The target is a KOW domain-containing protein from a Poribacteria bacterium, or possibly one domain of it: MTEQSRLSIGDEVLIITGADDENTGVLVGSNEDTVNERMLYTVKIENRLWVGPANRVFSTGTTAEDARELLREYEAKQSDELLVQQAQREEEERRLTEAEDVEEAEPTEE

Our starting binder is a nanobody of 114 residues: QVQLVESGGGLVQAEGSLRLSCLVSGDISGVYILGWYRQAPGKQREFVARIFSSGRIKYADSVRGRFTISKDNSKKTLYLQMGSLQPEDTAVYYCRLLTSVPYWGQGTQVTVSS

Folding the sequences together gives this model.
Amino acid sequence: MTEQSRLSIGDEVLIITGADDENTGVLVGSNEDTVNERMLYTVKIENRLWVGPANRVFSTGTTAEDARELLREYEAKQSDELLVQQAQREEEERRLTEAEDVEEAEPTEE
Amino acid sequence: QVQLVESGGGLVQAEGSLRLSCLVSGDISGVYILGWYRQAPGKQREFVARIFSSGRIKYADSVRGRFTISKDNSKKTLYLQMGSLQPEDTAVYYCRLLTSVPYWGQGTQVTVSS
Repeated sequence: MTEQSRLSIGDEVLIITGADDENTGVLVGSNEDTVNERMLYTVKIENRLWVGPANRVFSTGTTAEDARELLREYEAKQSDELLVQQAQREEEERRLTEAEDVEEAEPTEE
Repeated sequence: QVQLVESGGGLVQAEGSLRLSCLVSGDISGVYILGWYRQAPGKQREFVARIFSSGRIKYADSVRGRFTISKDNSKKTLYLQMGSLQPEDTAVYYCRLLTSVPYWGQGTQVTVSS
């Protein structure tokens, strides 16, 4: 079995475009999306270009079923990170409010 | 670059046990799937077990209840504890890491004698 260690320009790739929609094409470019801090890939499909996030692009040695499982793990991790960030912000805000309510220093434990 | 090195294969009697190890070299932080596959002579390579970076686990029906997949993140090692081994489990066992690209180990032979 021959496998590539990473995706390169010119590779044939599998792209996951929707819940039941996938395509194959040739990886022709990449660029950084600095606004969303992610990598975008450009894939040529026959006579058109598809541009999308790197986590939807896989080697053709990967089945669509496996690719979708990996994509789901990406999405679940991103959702968990957003929830953790929200909880940390709420906790920090609560701590700052509690600190502001302490008007006088009390003797600490002895 | 990522490399996978399996070990722990060998000859074992039926009903015996073996523990396979797969050392993952390289940086594998982030989202991935680690798994075990096997290929018996004259047969296609088949899925055995996988563990997701999230900790979720799946098994093939033929090994559920007898095999246990696990990972030790500090040692960067994937394990397969195989119990109640039968001659039908004889195969070359492969470790696989899936990111955007699949990585395979060289395989380790497991032979179960009757």

We number residues sequentially along each chain, without an antibody numbering scheme. The site has two parts. One is an acidic target helix carrying Asp66, Glu69 and Glu73, along with Leu70 and Tyr74. The binder's CDR1 rests against it, while binder Arg50, Arg56, Lys58 and Arg96 form salt bridges to the acids. The other part, met by CDR3, comprises the target's loop from Ser5 to Leu7, Ser59 on a strand, and Thr62 just beyond.

Every structure here is computed, and every verdict on binding comes from those models rather than from measurement. Each round makes its replacements in the best design so far, which we call the incumbent.

We begin in CDR3 with Ser100 to Trp. The serine's backbone is hydrogen-bonded to the backbone of target Ser59. Under this variant, interaction with the target is predicted to be disfavoured, so we keep the starting design. Tryptophan leans on target Leu7, but the backbone bond is gone. Probably the bulky ring cannot fit without displacing the loop.

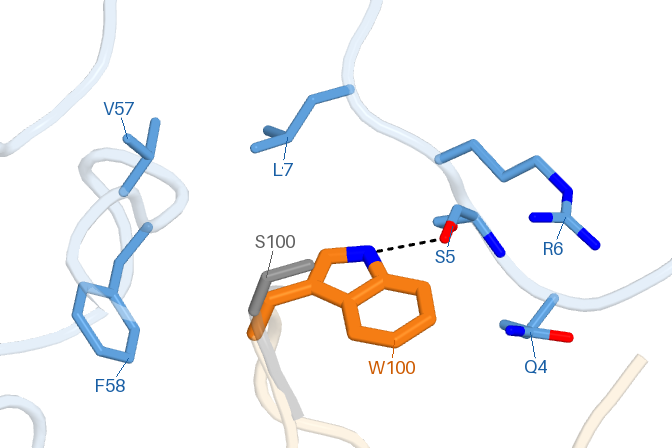
Ser100 to Trp near target Ser5, Leu7 and Phe58, with the old side chain gray, the new one orange and target residues blue. Dashes in these pictures mark polar contacts in a single prediction; only those that persist from model to model count as bonds in the text.

Round two is Tyr32 to Gly in CDR1, where the tyrosine only grazes target Leu70. The binder bearing glycine is predicted to engage the target far less tightly than the incumbent does. It has no reliable docked position. So slight a contact hardly explains that; perhaps the tyrosine supports the loop's shape, which flexible glycine cannot do.

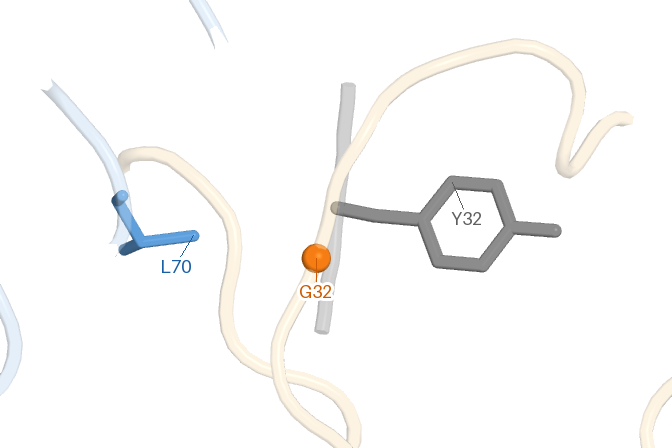
Tyr32 to Gly beside target Leu70.

Round three pairs Val31 to Pro with Pro102 to Ile. The valine lies against target Leu70, Glu73, Tyr74 and Lys77, and the proline brushes target Ser59, Gly61 and Thr62. If both are introduced, the predicted verdict for binding is essentially no change, and the incumbent stays. Pro31 gives up target Leu70, while Ile102 settles against target Gly61 and Thr62. Elsewhere, binder Ser54 gains a backbone hydrogen bond to target Glu73, and binder Leu98 loses target Thr62. Gains and losses may simply balance.

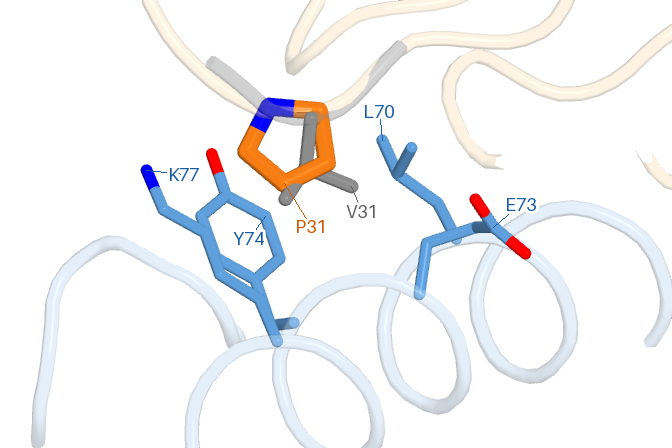
Val31 to Pro among target Leu70, Glu73, Tyr74 and Lys77.

Next comes Leu98 to Pro, at a CDR3 residue nestled against target Thr62 and Asp66. Set against the incumbent, this variant's computed binding is far inferior. The model cannot place it with confidence. Proline shortens the side chain and constrains the backbone, and either could undo this part of the interface.

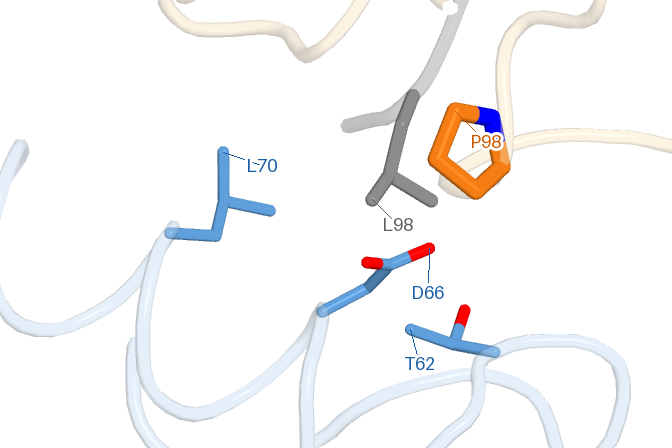
Leu98 to Pro near target Thr62, Asp66 and Leu70.

Round five combines Tyr32 to Lys with Thr99 to Val. Both old residues skim target Leu70, and the threonine also skims target Phe58. From what the model says, the pair likely diminishes binding greatly. No dependable pose emerges. Losing the tyrosine could be enough, as in round two, but we cannot separate the replacements.

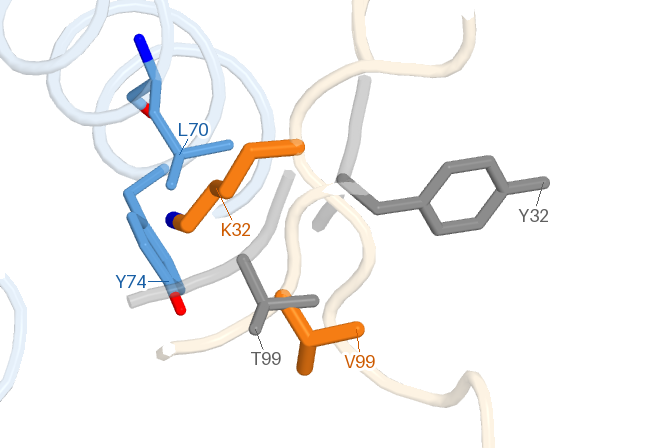
Tyr32 to Lys and Thr99 to Val, laid onto the earlier design's pose, near target Leu70 and Tyr74.

Round six takes Pro102 to Ser, at that light contact with target Ser59, Gly61 and Thr62. Interaction with the target is predicted to be about unaffected, and we retain proline. Serine just brushes target Ser59, while binder Leu98 picks up target Leu70. Apparently the proline ring is dispensable here.

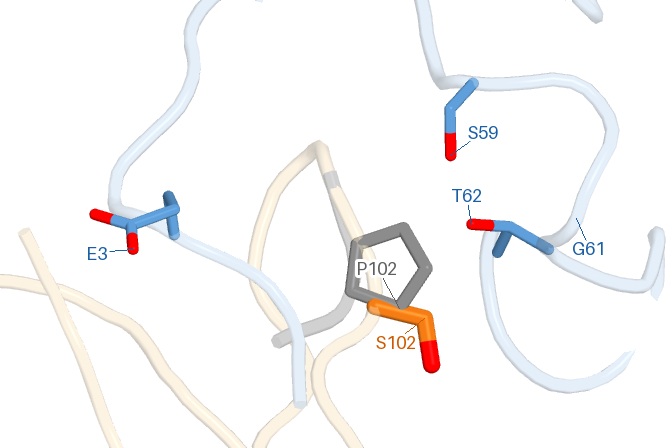
Pro102 to Ser near target Ser59, Gly61 and Thr62.

Back in CDR1, we try Val31 to Ser with Ile33 to Leu. The valine sits along the target helix, and the isoleucine meets target Glu69 and Leu70. The binder bearing both is expected to engage the target far less tightly than the incumbent does. Its placement becomes uncertain. Serine sacrifices nonpolar surface and leucine branches differently, so either might spoil the fit against the helix.

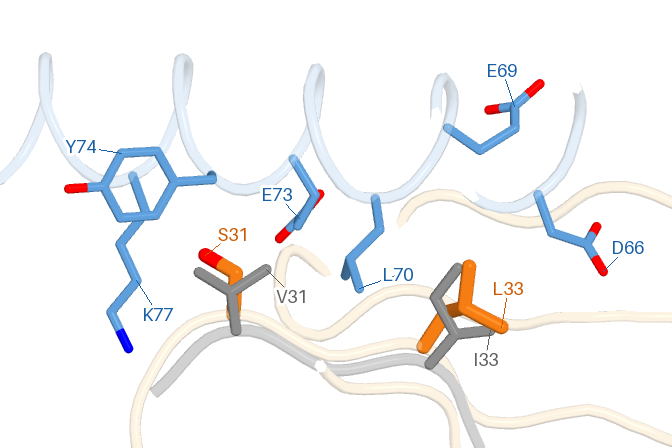
Val31 to Ser and Ile33 to Leu facing target Glu69, Leu70, Glu73 and Tyr74.

Round eight brings Phe52 to Leu in CDR2 and Tyr103 to Leu in CDR3. The phenylalanine rests on target Glu69 and Glu73, and the tyrosine hydrogen-bonds to the backbone of target Ser5. With these introduced, the computed verdict for binding is improvement, and we have a new incumbent. Leu52 keeps both glutamate contacts, while Leu103 has no steady partner.

The neighbours adjust too. Binder Ile33 gains target Asp66, binder Leu98 gains target Leu70, and binder Lys58 moves its salt bridge from target Glu69 to Glu65. Binder Val31 loses target Lys77, and binder Arg50 loses its bridge to target Asp66. The binder may sit more comfortably on the helix, but neither replacement can claim the credit alone.

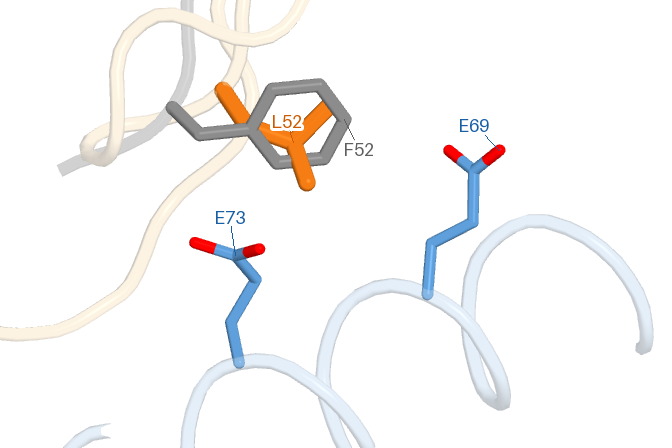
Phe52 to Leu beside target Glu69 and Glu73.

Round nine is Pro102 to Gln, with the proline now grazing target Ser59 and Thr62. Set against the incumbent, the variant's predicted binding is practically indistinguishable, so it is not carried forward. Glutamine contacts target Gly61, binder Val101 gains target Ser59, and binder Leu103 reaches target Glu3. These additions bring no evident benefit, and the contacts do not tell us why.

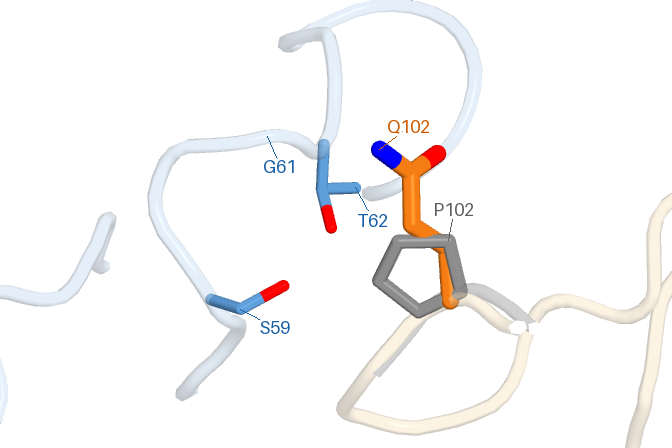
Pro102 to Gln near target Ser59, Gly61 and Thr62.

Now we try Leu98 to Met, where leucine spans target Thr62, Asp66 and Leu70. From what the model says, this likely diminishes binding. Methionine holds target Thr62 and Leu70 but loses Asp66. Taken with the proline result, this suggests that leucine's branched shape matters, beyond simply being nonpolar.

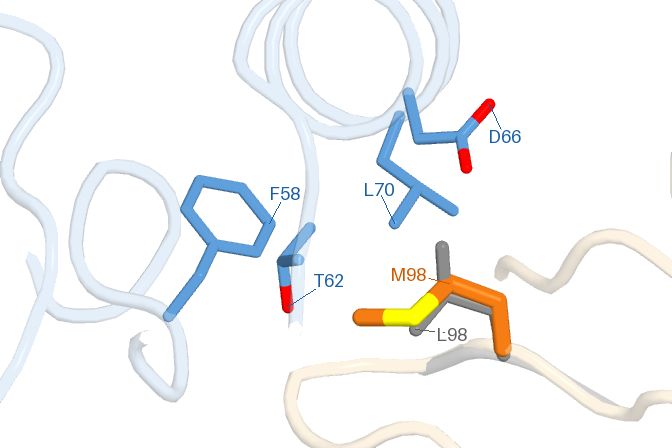
Leu98 to Met among target Phe58, Thr62, Asp66 and Leu70.

Round eleven makes Pro102 to Ile on its own, again replacing faint contacts with target Ser59 and Thr62. Under this variant, interaction is predicted to be favoured, and it becomes the incumbent. Isoleucine lies against target Gly61. Glutamine reached there too without benefit, so a branched, nonpolar side chain may cover this spot better. Round three included the same replacement without a gain, but with Pro31 alongside and before the round eight changes.

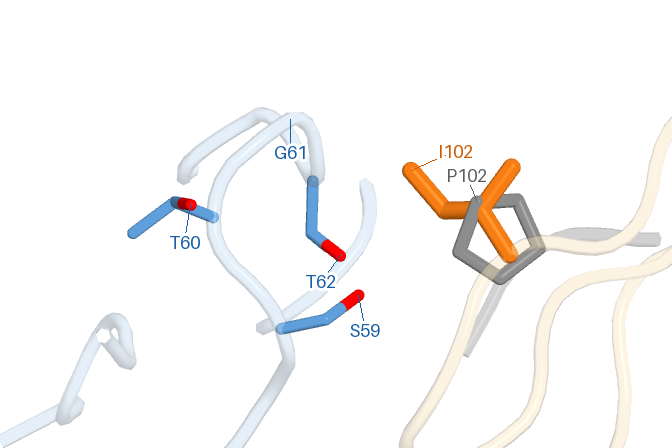
Pro102 to Ile beside target Ser59, Thr60, Gly61 and Thr62.

Round twelve is Ser100 to Arg. Serine now touches target Leu7 as well as making its backbone bond to target Ser59. The binder bearing arginine is modelled to engage the target less tightly than the incumbent does. It keeps both interactions and adds target Ala54, so lost contacts are not the explanation. As with tryptophan, size may be the difficulty, and this charge finds no salt bridge.

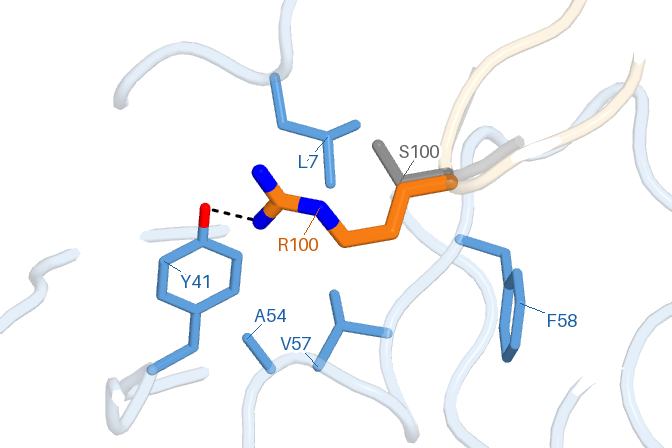
Ser100 to Arg near target Leu7, Tyr41, Ala54 and Phe58.

We move to Ile33 to Met, where isoleucine now contacts target Asp66 and Leu70. If methionine is introduced, the predicted verdict for binding is improvement, and it joins the incumbent. It keeps target Asp66 and trades Leu70 for Glu69, while binder Ile102 gains target Thr62. A flexible, unbranched chain can plausibly lie along the carbon portions of those acidic side chains.

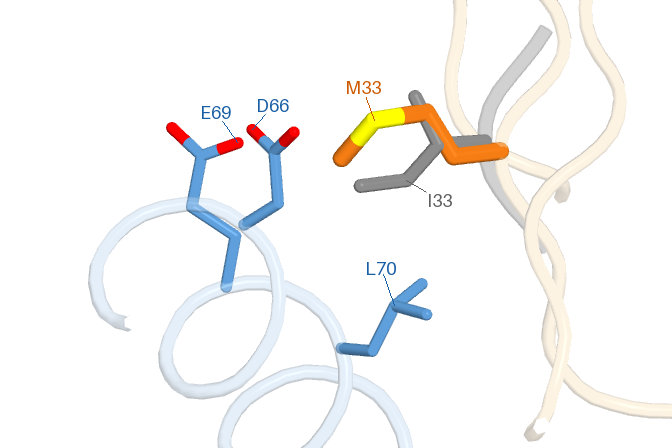
Ile33 to Met facing target Asp66, Glu69 and Leu70.

Round fourteen couples Met33 to Asn with Leu98 to His. The methionine meets target Asp66 and Glu69, and the leucine meets target Thr62, Asp66 and Leu70. Set against the incumbent, this variant's computed binding is far inferior. The pose shifts: both new residues hydrogen-bond to target Glu100, and histidine also touches target Leu96. Binder Val31 leaves target Leu70, and the salt bridges from binder Arg56 and Lys58 disappear. Making both positions polar probably removes the packing that holds the original pose, though we cannot apportion the effect.

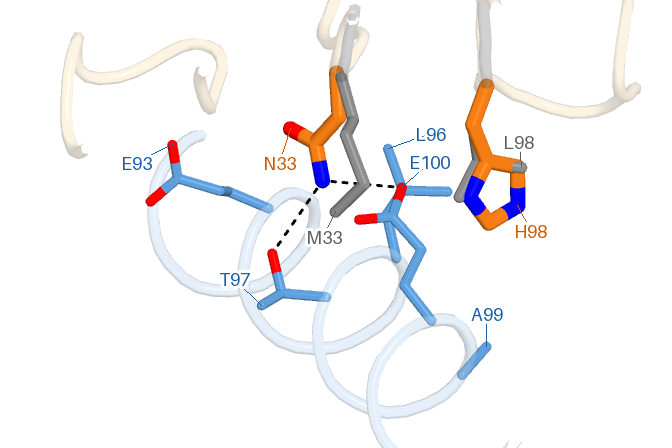
Met33 to Asn and Leu98 to His near target Leu96 and Glu100, with the old binder laid onto the new pose.

Round fifteen is Ile102 to Pro, with isoleucine currently covering target Gly61 and Thr62. From what the model says, this likely diminishes binding, so isoleucine stays. Proline retains only target Gly61, supporting the idea that isoleucine covers this loop more fully.

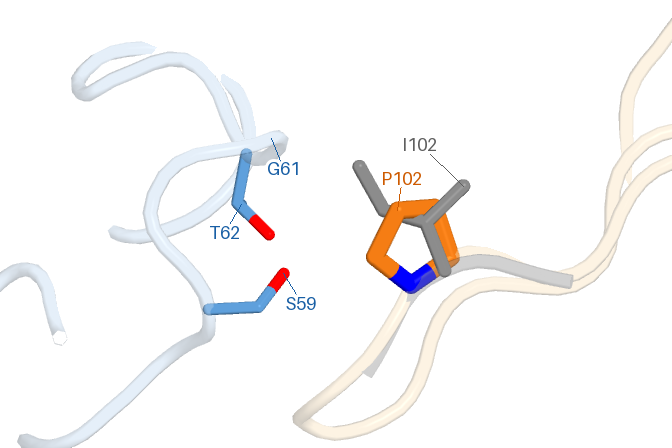
Ile102 to Pro near target Ser59, Gly61 and Thr62.

Next is Val31 to Pro by itself, with valine touching target Leu70, Glu73 and Tyr74. Interaction is predicted to be essentially unaffected, and we keep valine. Proline exchanges target Leu70 for Lys77, and binder Ser54 again gains a backbone hydrogen bond to target Glu73. Either compact, nonpolar residue seems to serve.

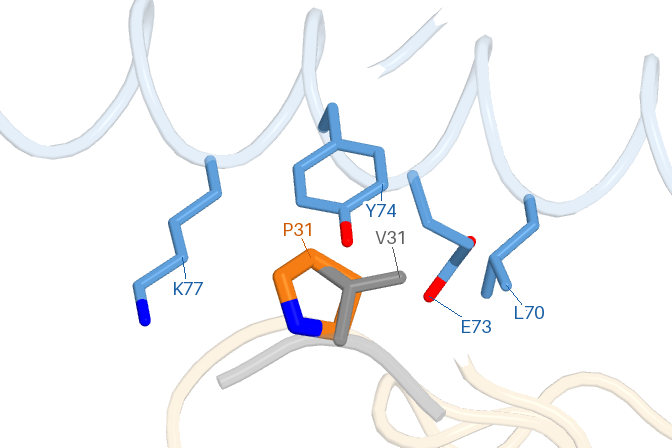
Val31 to Pro against target Leu70, Glu73, Tyr74 and Lys77.

Round seventeen joins Val31 to Pro with Ser100 to Asn. Valine has those same helix contacts, and serine has target Leu7 and Ser59. The binder bearing both is predicted to engage the target about as tightly as the incumbent, which stays. Pro31 and binder Ser54 behave as before. Asparagine leaves target Leu7, preserves the backbone bond to target Ser59, and hydrogen-bonds to the backbones of target Ala54 and Val57. Binder Arg56 loses its bridge to target Glu73, which may offset those gains. A modest polar side chain appears acceptable at position 100.

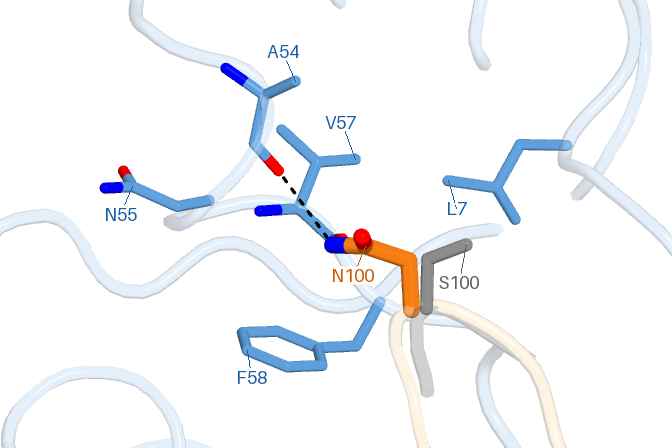
Ser100 to Asn near target Leu7, Ala54 and Val57.

Round eighteen is Val101 to Tyr. The valine tucks against target Ser5, Arg6, Leu7 and Ser59. If tyrosine is introduced, the computed verdict for binding is impairment. It retains only target Ser5 and Arg6, while binder Ser100 loses target Leu7 and binder Leu103 loses target Glu3. The ring is probably too large, nudging CDR3 away.

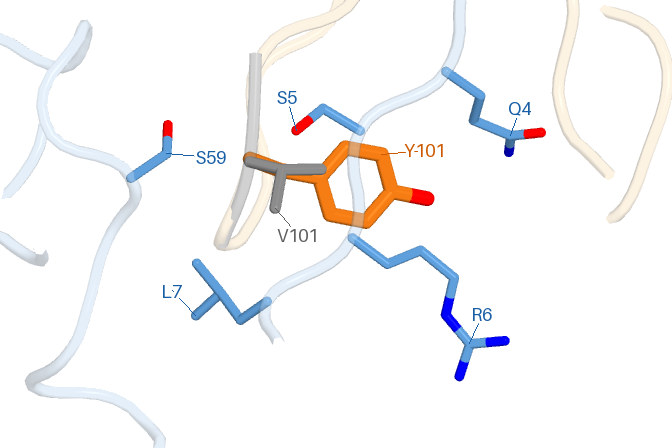
Val101 to Tyr near target Ser5, Arg6, Leu7 and Ser59.

Our best design is therefore the incumbent from round thirteen: QVQLVESGGGLVQAEGSLRLSCLVSGDISGVYMLGWYRQAPGKQREFVARILSSGRIKYADSVRGRFTISKDNSKKTLYLQMGSLQPEDTAVYYCRLLTSVILWGQGTQVTVSS

It carries Ile33 to Met, Phe52 to Leu, Pro102 to Ile and Tyr103 to Leu. Its predicted binding is far better than that of the start, although the modelled interface is only moderately confident.

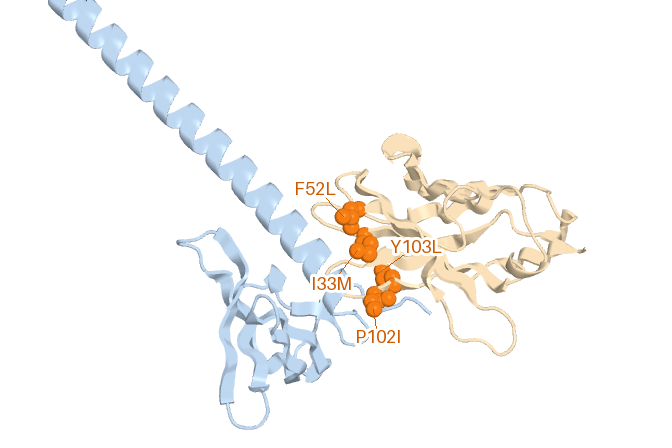
The final complex, with the target pale blue, the binder pale orange and side chains that differ from the start as orange spheres.

So what does this target want? Along its helix, the predictions favour nonpolar packing from the binder: valine or proline at 31, methionine at 33 and leucine at 98. Leucines at 52 and 103 are favoured as a pair. Around that packing, binder Arg50, Arg56, Lys58 and Arg96 meet target Glu69, Glu73, Glu65 and Asp66 respectively, though those binder positions were never varied.

Toward the target's strand and loops, the predictions favour a small polar residue at binder position 100 that preserves the backbone bond to target Ser59, compact valine at 101, and isoleucine at 102 over target Gly61 and Thr62. They argue against bulk at 100 or 101, proline or methionine at 98, and polar residues at 33 and 98 together. They also favour keeping binder Tyr32, however little of the target it touches.